Antibody Fv design against a CHCC-type zinc finger protein

The target is a zinc finger CHCC-type domain-containing protein from Pseudomonadota: MAETHIPYYQNTDGHSVIEIPVKKFKCIGANPPHDHPHIYLDMGKNNSIVCPYCSTLYKYNSTLSEFETIPPNCLVEN

The starting Fv, its heavy (H:) and light (L:) chains each numbered sequentially: VH: EVQLVESGGGLVQPKGSLKLSCAASGFTFSSYPMNWVRQAPGKGLEWVARILKILGSYVTYYADSVKDRFTISRDDSQSMLYLQMNNLKTEDTAMYYCVRMFFDYWGQGTSVTVSS VL: DIQMTQSPASLSASVGETVTITCRASGNIHDTLAWFQQKQGKSPQLLVYNANTLMDGVPSRFSGSGSGTQYSLKINSLQPEDFGSYYCQHIDDTSFTFGGGTKLEIK

A model of the two together, with the target as the first chain:
Amino acid sequence: MAETHIPYYQNTDGHSVIEIPVKKFKCIGANPPHDHPHIYLDMGKNNSIVCPYCSTLYKYNSTLSEFETIPPNCLVEN
Amino acid sequence: EVQLVESGGGLVQPKGSLKLSCAASGFTFSSYPMNWVRQAPGKGLEWVARILKILGSYVTYYADSVKDRFTISRDDSQSMLYLQMNNLKTEDTAMYYCVRMFFDYWGQGTSVTVSS
Amino acid sequence: DIQMTQSPASLSASVGETVTITCRASGNIHDTLAWFQQKQGKSPQLLVYNANTLMDGVPSRFSGSGSGTQYSLKINSLQPEDFGSYYCQHIDDTSFTFGGGTKLEIK
């Protein structure tokens, strides 16, 4: 399934901006149990996108490794 | 208890204007993106507009059918959501709902009828 | 933009029957799909999100399923309170699309 190959990001700490190394991802808002519905977001040709649920601004940063975010630790880990 | 109460609907002639309001309570209104959704009589649901805050500034989105005629706004200090509707058309006749964030809470709606 | 095609537009069934309502998306929506119930004269209520997650208080006779471009809402053992209209919804970053709706009527 496509979602097992798509990283999930969280914004429990309420950052205004999160930089991520991908353009296709899911936002969950806060970590469970305070998450919003999980939304697939695709920046397309743009280098940023806003989650319509939690207003998090995600910016693409190609210099990050696949596990990095700025601020750190916004990738949802298993 | 989350409550959303719409008001300001009524009968208006084509090309007229109307301003809808939604009073919110029971949650921290300023933290939530807000929507308007409408439903024409006997028809399905149609999203109309959304407002959220990015880096301290309000950002708005509109359905193509209402773009440049409708303006969504909010007053976070009074927990109020607004929809200014200009140049109204008969196809704007609908029940208008105030809707929170991910559509988890809906008001009871306010009715707008555009007729000559 | 993703288009949502909901079927059937109307459906007649008896209490105790099982019914299925479907939504087809014009492209992969990655389970970003919700279902709403609207009883006559009332506001819609969120029933299912993430394609298959029930809102608190929703009876277990409701279930959502599907992936990719095809999704379904199944209602087992219909009760009198289940009759009304049902809508699917998909959301992306700038637009919000409802399916055309399914009116579920008592036979």
């Amino acid at each position: 399934m496509a979602e097992t190959h798509i990283p999930y990001y969280q914004n429990t700490d309420g950052h205004s901006v999160i930089e991520i190394p991908v353009k296709k991802f899911k936002c969950i808002g806060a970590n469970p149990p305070h998450d919003h519905p999980h939304i697939y977001l695709d920046m397309g040709k743009n280098n940023s996108i806003v989650c319509p649920y939690c207003s998090t601004l995600y910016k693409y940063n190609s210099t990050l490794s696949e596990f990095e975010t700025i601020p750190p630790n916004c990738l949802v880990e298993n | 208890e989350v409550q959303l109460v719409e008001s300001g609907g009524g009968l208006v002639q084509p090309k007229g204007s109307l301003k809808l309001s939604c009073a919110a309570s029971g949650f921290t209104f300023s933290s939530y993106p807000m929507n308007w959704v409408r439903q024409a009589p006997g028809k399905g649901l149609e999203w109309v507009a959304r407002i959220l805050k990015i880096l301290g500034s309000y950002v708005t989105y509109y359905a193509d059918s209402v773009k440049d005629r409708f303006t969504i706004s909010r007053d976070d200090s009074q927990s109020m959501l607004y929809l200014q509707m200009n140049n109204l058309k008969t196809e704007d006749t609908a029940m208008y709902y105030c809707v929170r964030m991910f559509f988890d809470y809906w008001g009871q709606g306010t009715s707008v009828t555009v007729s000559s | 933009d993703i288009q949502m095609t909901q079927s059937p537009a109307s459906l007649s069934a008896s209490v105790g029957e099982t019914v299925t309502i479907t939504c087809r998306a014009s492209g992969n929506i990655h389970d970003t799909l919700a279902w709403f119930q609207q009883k006559q004269g009332k506001s819609p209520q969120l029933l299912v999100y993430n394609a298959n997650t029930l809102m608190d208080g929703v009876p277990s006779r409701f279930s959502g399923s599907g992936s990719g471009t095809q999704y379904s809402l199944k209602i087992n053992s219909l009760q009198p309170e289940d009759f009304g209209s049902y809508y699917c919804q998909h959301i992306d970053d700038t637009s919000f699309t409802f399916g055309g709706g399914t009116k579920l009527e008592i036979k």

Every structure and binding effect here comes from computation rather than measurement.

1. We begin with L:I29V/L:N50H. L:Ile29 grazes target Tyr40, while L:Asn50 rests on target Pro37 and His38 and hydrogen-bonds to the His38 backbone. With both substitutions in place, the binder is predicted to underperform the running best, our starting design. Histidine keeps asparagine's contacts and valine loses only a marginal one, so the contacts offer little explanation.

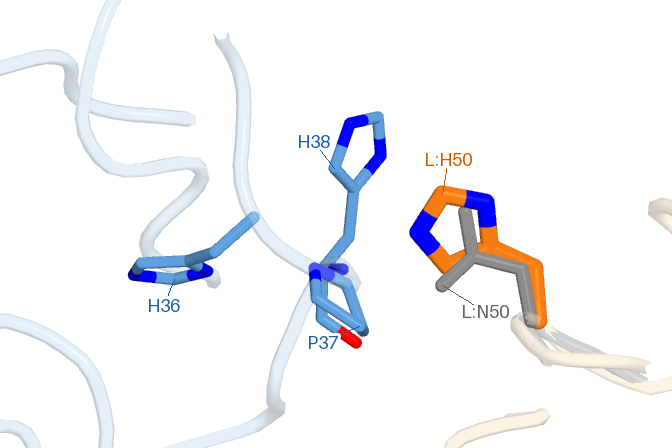
L:N50H beside target His36, Pro37 and His38, with the old side chain gray, the new one orange and the target blue. Each close-up shows one of several predicted models, with close polar atoms joined by dashes; some don't hold up in repeat predictions, and the text doesn't count them.

2. Next is H:L55R/L:Y49H. H:Leu55 brushes target Ser16, Val17 and Leu57, and the framework residue L:Tyr49 lies against target Pro37. Carrying this pair, the modelled complex appears less stable than the running best. Histidine still meets Pro37, and arginine skims Ser16 and Val17. Added polarity beside nonpolar groups may be the cost, at either position.

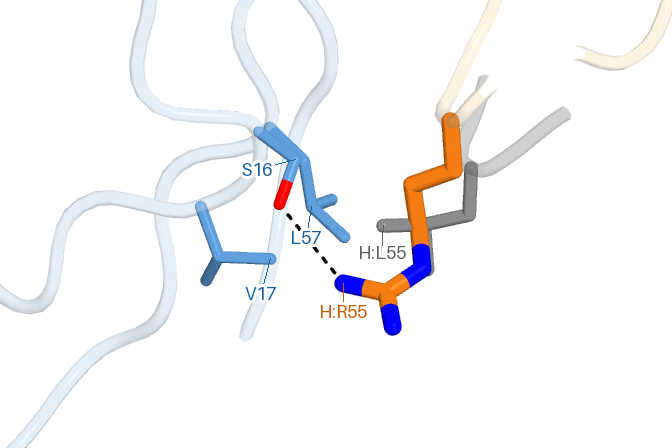
H:L55R beside target Ser16, Val17 and Leu57.

3. Now consider L:H30I/L:T32I/L:N50E. L:His30 touches target Ile6 and Tyr40, and its backbone bonds to target Lys26. L:Thr32 touches target Ile39, and it and L:Asn50 hydrogen-bond to the target backbone at Tyr40 and His38, respectively. Judged against the running best, the trio confers greatly diminished predicted binding. No reliable pose emerges, perhaps because both partners of that backbone are replaced at once.

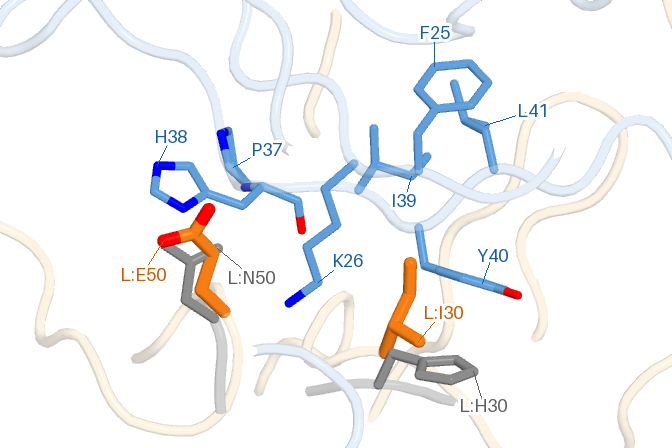
L:N50E and L:H30I laid onto the earlier pose, near target Lys26, His38, Ile39 and Tyr40.

4. L:D31K reverses a charge in CDR-L1, where the aspartate only just reaches target Lys26. For this mutant, predicted affinity holds steady, and the running best stays. Lysine finds no lasting contact, although elsewhere H:Leu55 picks up target Leu57 and L:Ile91 picks up target Pro52. The position is probably too peripheral for its charge to matter much.

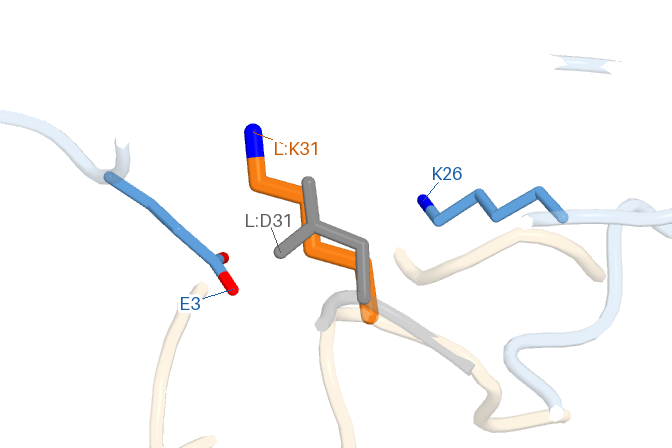
L:D31K beside target Glu3 and Lys26.

5. H:L52T/H:I54W/L:N50L alters both chains. H:Leu52 contacts target Ser55, H:Ile54 contacts target Val50, and L:Asn50 bonds to the backbone of target His38. The predicted interaction loses a great deal of strength against the running best, and the binder cannot be placed with confidence. A leucine side chain cannot supply that hydrogen bond, but tryptophan's bulk or the threonine could also be responsible.

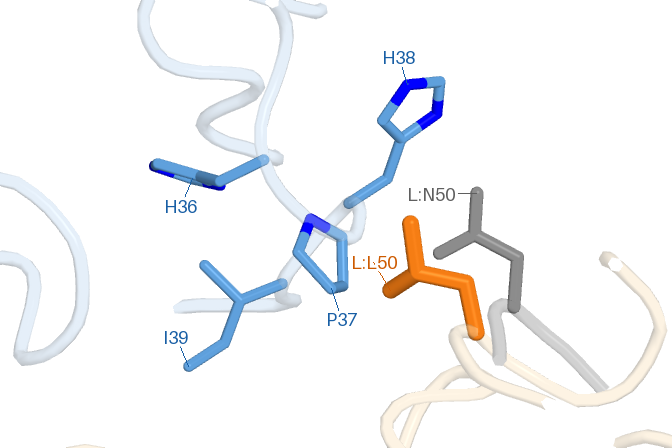
L:N50L laid onto the earlier pose, near target His36, Pro37, His38 and Ile39.

6. L:D93G removes a CDR-L3 side chain that leans on target Ile49. With glycine in place, the binder is predicted to fall far short of the running best. There is no trustworthy pose to inspect. Glycine may both give up the packing and make the loop too flexible.

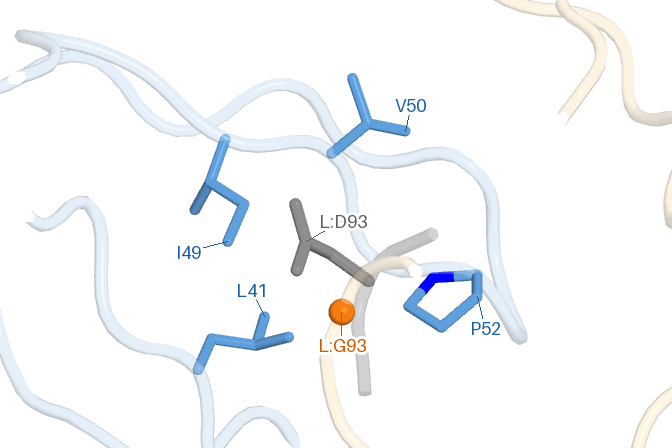
L:D93G beside target Leu41, Ile49, Val50 and Pro52.

7. H:L52F/H:L55F/L:I91V resizes three hydrophobic residues. H:Leu52 meets target Ser55, H:Leu55 skims target Ser16, Val17 and Leu57, and L:Ile91 sits against target Ile39 and Tyr53. The modelled complex appears about as stable as the running best, which we keep. H:Phe52 adds target Val50, H:Phe55 settles onto its three neighbors, and L:Val91 retains both partners. More contact evidently need not mean better predicted binding.

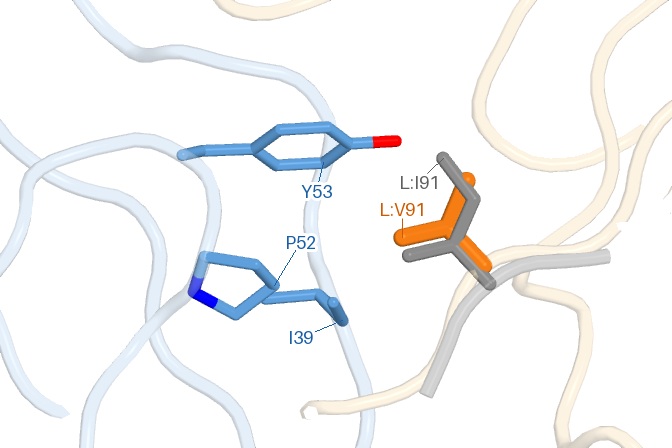
L:I91V beside target Ile39, Pro52 and Tyr53.

8. L:Y49V trades the ring lying on target Pro37 for a small, branched side chain. Judged against the running best, it confers improved predicted binding, and we carry it forward. Valine touches the same proline. Since histidine here was part of a weaker mutant, a compact nonpolar group may suit the proline ring best.

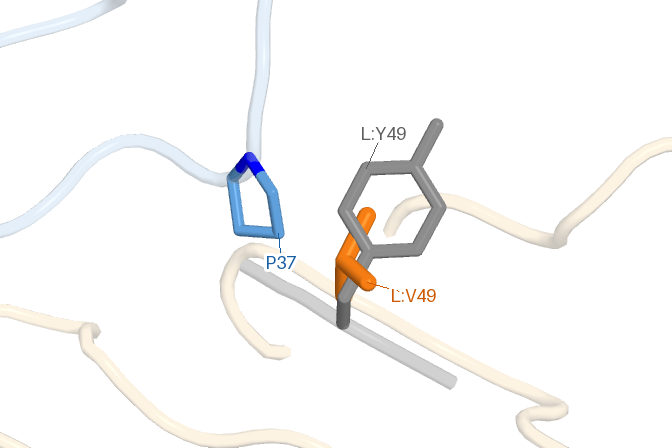
L:Y49V beside target Pro37.

9. Onto that design goes H:K53N/L:I91V. H:Lys53 hardly reaches target Ser55, while L:Ile91 contacts target Ile39, Pro52 and Tyr53. Predicted affinity improves, making this the running best. H:Asn53 hydrogen-bonds to Ser55, and L:Val91 keeps Ile39 and Tyr53. CDR-H2 also resettles on the target: H:Leu52 moves from Ser55 to Pro52, H:Leu55 engages Ser16 and Ser55, and H:Ile54 leaves Val50. The new hydrogen bond is a plausible cause, though neither substitution is tested alone.

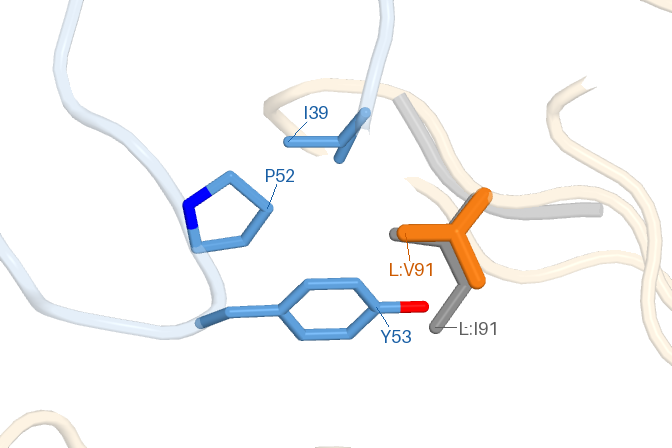
L:I91V with target Ile39, Pro52 and Tyr53.

10. L:D93A trims the aspartate on target Ile49 to a methyl side chain. The predicted interaction keeps the strength of the running best, and the substitution is set aside. Alanine still touches Ile49. Compared with glycine's result, this suggests that the beta carbon matters and the carboxylate is dispensable.

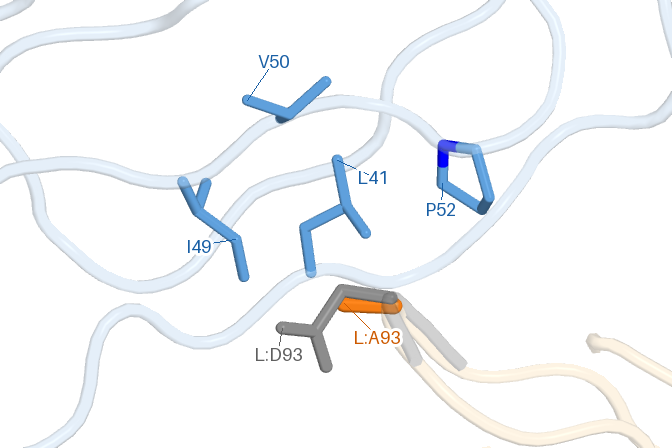
L:D93A beside target Leu41, Ile49, Val50 and Pro52.

11. Now take H:F102Y/L:D93A/L:F96V. In CDR-H3, H:Phe102 nestles against target His36, Pro37 and Tyr53; L:Asp93 touches target Ile49, and L:Phe96 touches target Pro52. With all three in place, the binder is predicted to outbind the running best, and replaces it. Tyrosine and alanine preserve their positions' contacts, while valine loses steady touch with the target. These contacts do not explain the gain.

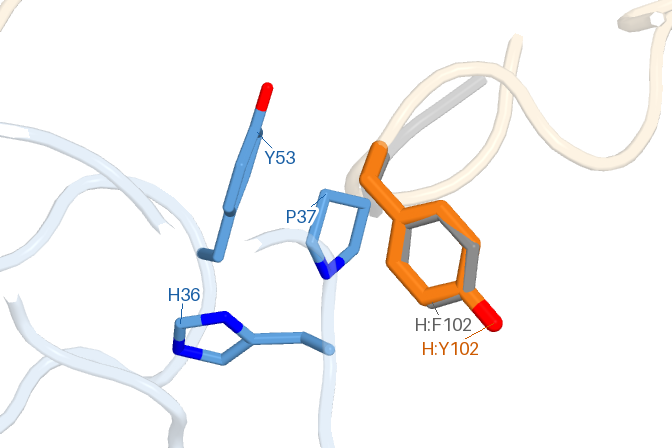
H:F102Y beside target His36, Pro37 and Tyr53.

12. Next comes H:L52I/L:H30W. H:Leu52 rests on target Pro52. L:His30 lies against target Ile6 and Tyr40, and hydrogen-bonds to target Glu3 and, through its own backbone, Lys26. Carrying the pair, the modelled complex appears less stable than the running best. Isoleucine adds target Ser55, and tryptophan keeps everything except the Glu3 bond. Tryptophan's size or isoleucine's branching may fit poorly.

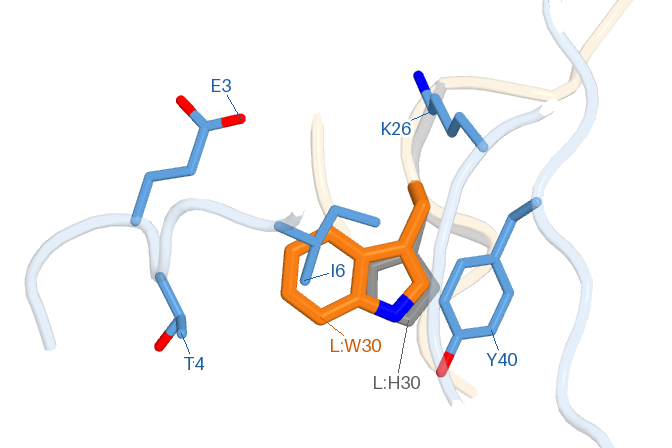
L:H30W beside target Glu3, Thr4, Ile6, Lys26 and Tyr40.

13. L:N50F/L:A93R enlarges the asparagine bonded to the backbone of target His38 and the alanine on target Ile49. Judged against the running best, it confers sharply diminished predicted binding, with no dependable pose. A lost hydrogen bond or crowding at either site could account for this.

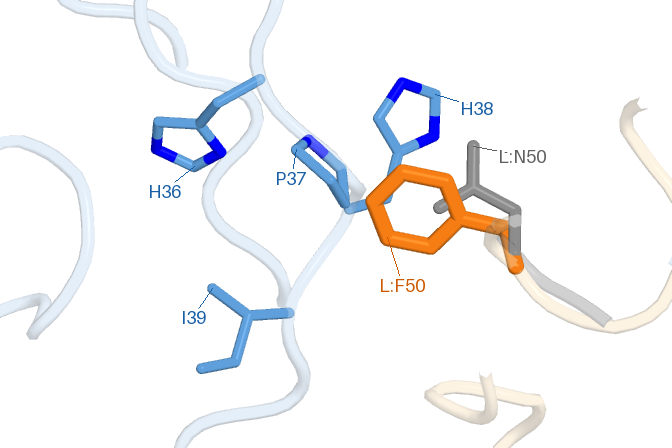
L:N50F laid onto the earlier pose, near target His36, Pro37, His38 and Ile39.

14. H:Y102F removes the hydroxyl from the ring against target His36, Pro37 and Tyr53. Computed affinity holds steady, and tyrosine stays. Phenylalanine makes the same contacts, so the ring seems sufficient. With L:D93A also neutral alone, the gain in mutant 11 may come from L:F96V or from the combination.

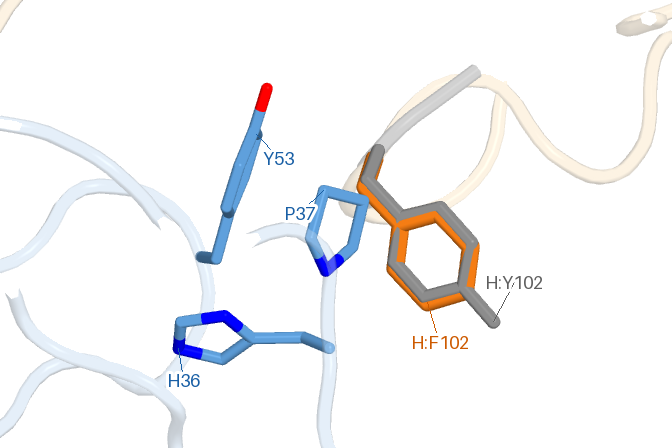
H:Y102F beside target His36, Pro37 and Tyr53.

15. H:L55A shortens the leucine lying on target Ser16 and Ser55. The modelled interaction keeps the strength of the running best, which remains unchanged. Alanine merely grazes Ser55, suggesting that leucine's packing against these small polar residues contributes little.

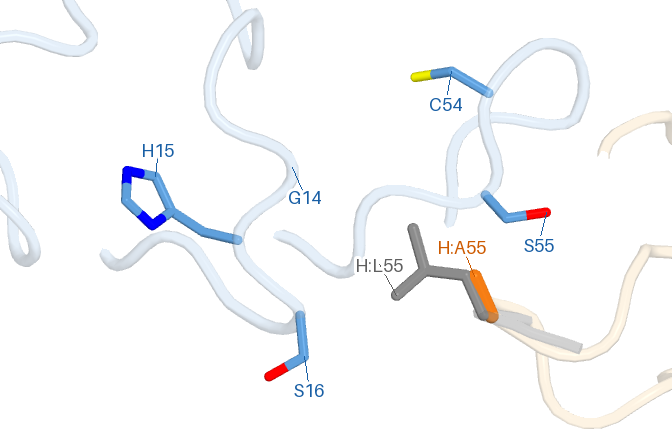
H:L55A beside target Gly14, His15, Ser16, Cys54 and Ser55.

16. L:H30Y replaces the histidine that contacts target Glu3, Ile6, Lys26 and Tyr40. With tyrosine in place, the binder is predicted to match the running best, so histidine stays. Only the Glu3 hydrogen bond disappears, which makes its loss an unlikely explanation for mutant 12.

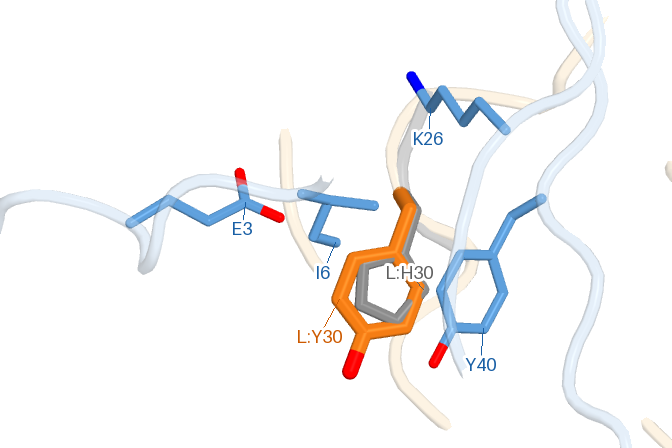
L:H30Y beside target Glu3, Ile6, Lys26 and Tyr40.

The overall best is mutant 11, carrying H:K53N/H:F102Y/L:Y49V/L:I91V/L:D93A/L:F96V. It is predicted to bind far better than the start, through a confidently modelled interface.

Its sequence: VH: EVQLVESGGGLVQPKGSLKLSCAASGFTFSSYPMNWVRQAPGKGLEWVARILNILGSYVTYYADSVKDRFTISRDDSQSMLYLQMNNLKTEDTAMYYCVRMYFDYWGQGTSVTVSS VL: DIQMTQSPASLSASVGETVTITCRASGNIHDTLAWFQQKQGKSPQLLVVNANTLMDGVPSRFSGSGSGTQYSLKINSLQPEDFGSYYCQHVDATSVTFGGGTKLEIK

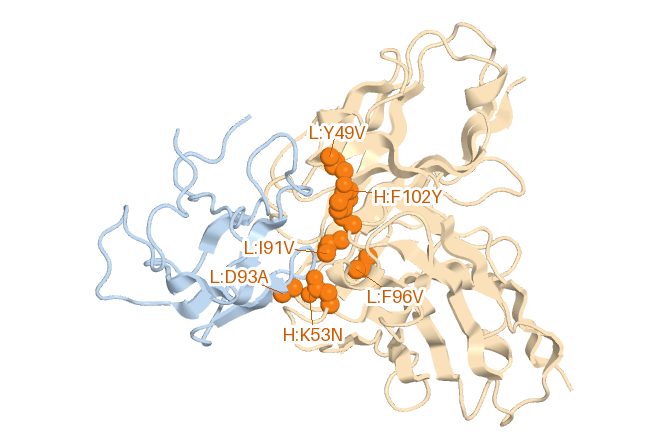
The final complex, with the target pale blue, the binder pale orange and side chains that differ from the start as orange spheres.

So what does this target want? The predictions favor small polar side chains, L:Asn50 and L:Thr32, bonding to its backbone at His38 and Tyr40. They favor rings at H:102, against target His36, Pro37 and Tyr53 alongside H:Met101, and at L:30, where histidine or tyrosine covers target Ile6 and Tyr40. Compact residues serve elsewhere: L:Val49 on target Pro37, L:Val91 on target Ile39 and Tyr53, L:Ala93 on target Ile49, and H:Asn53 bonding to target Ser55.

The predictions argue against glycine at L:93 and show no benefit from extra bulk in CDR-H2. They also discourage replacing L:Asn50: every mutant that does so fares worse, although each carries other substitutions too.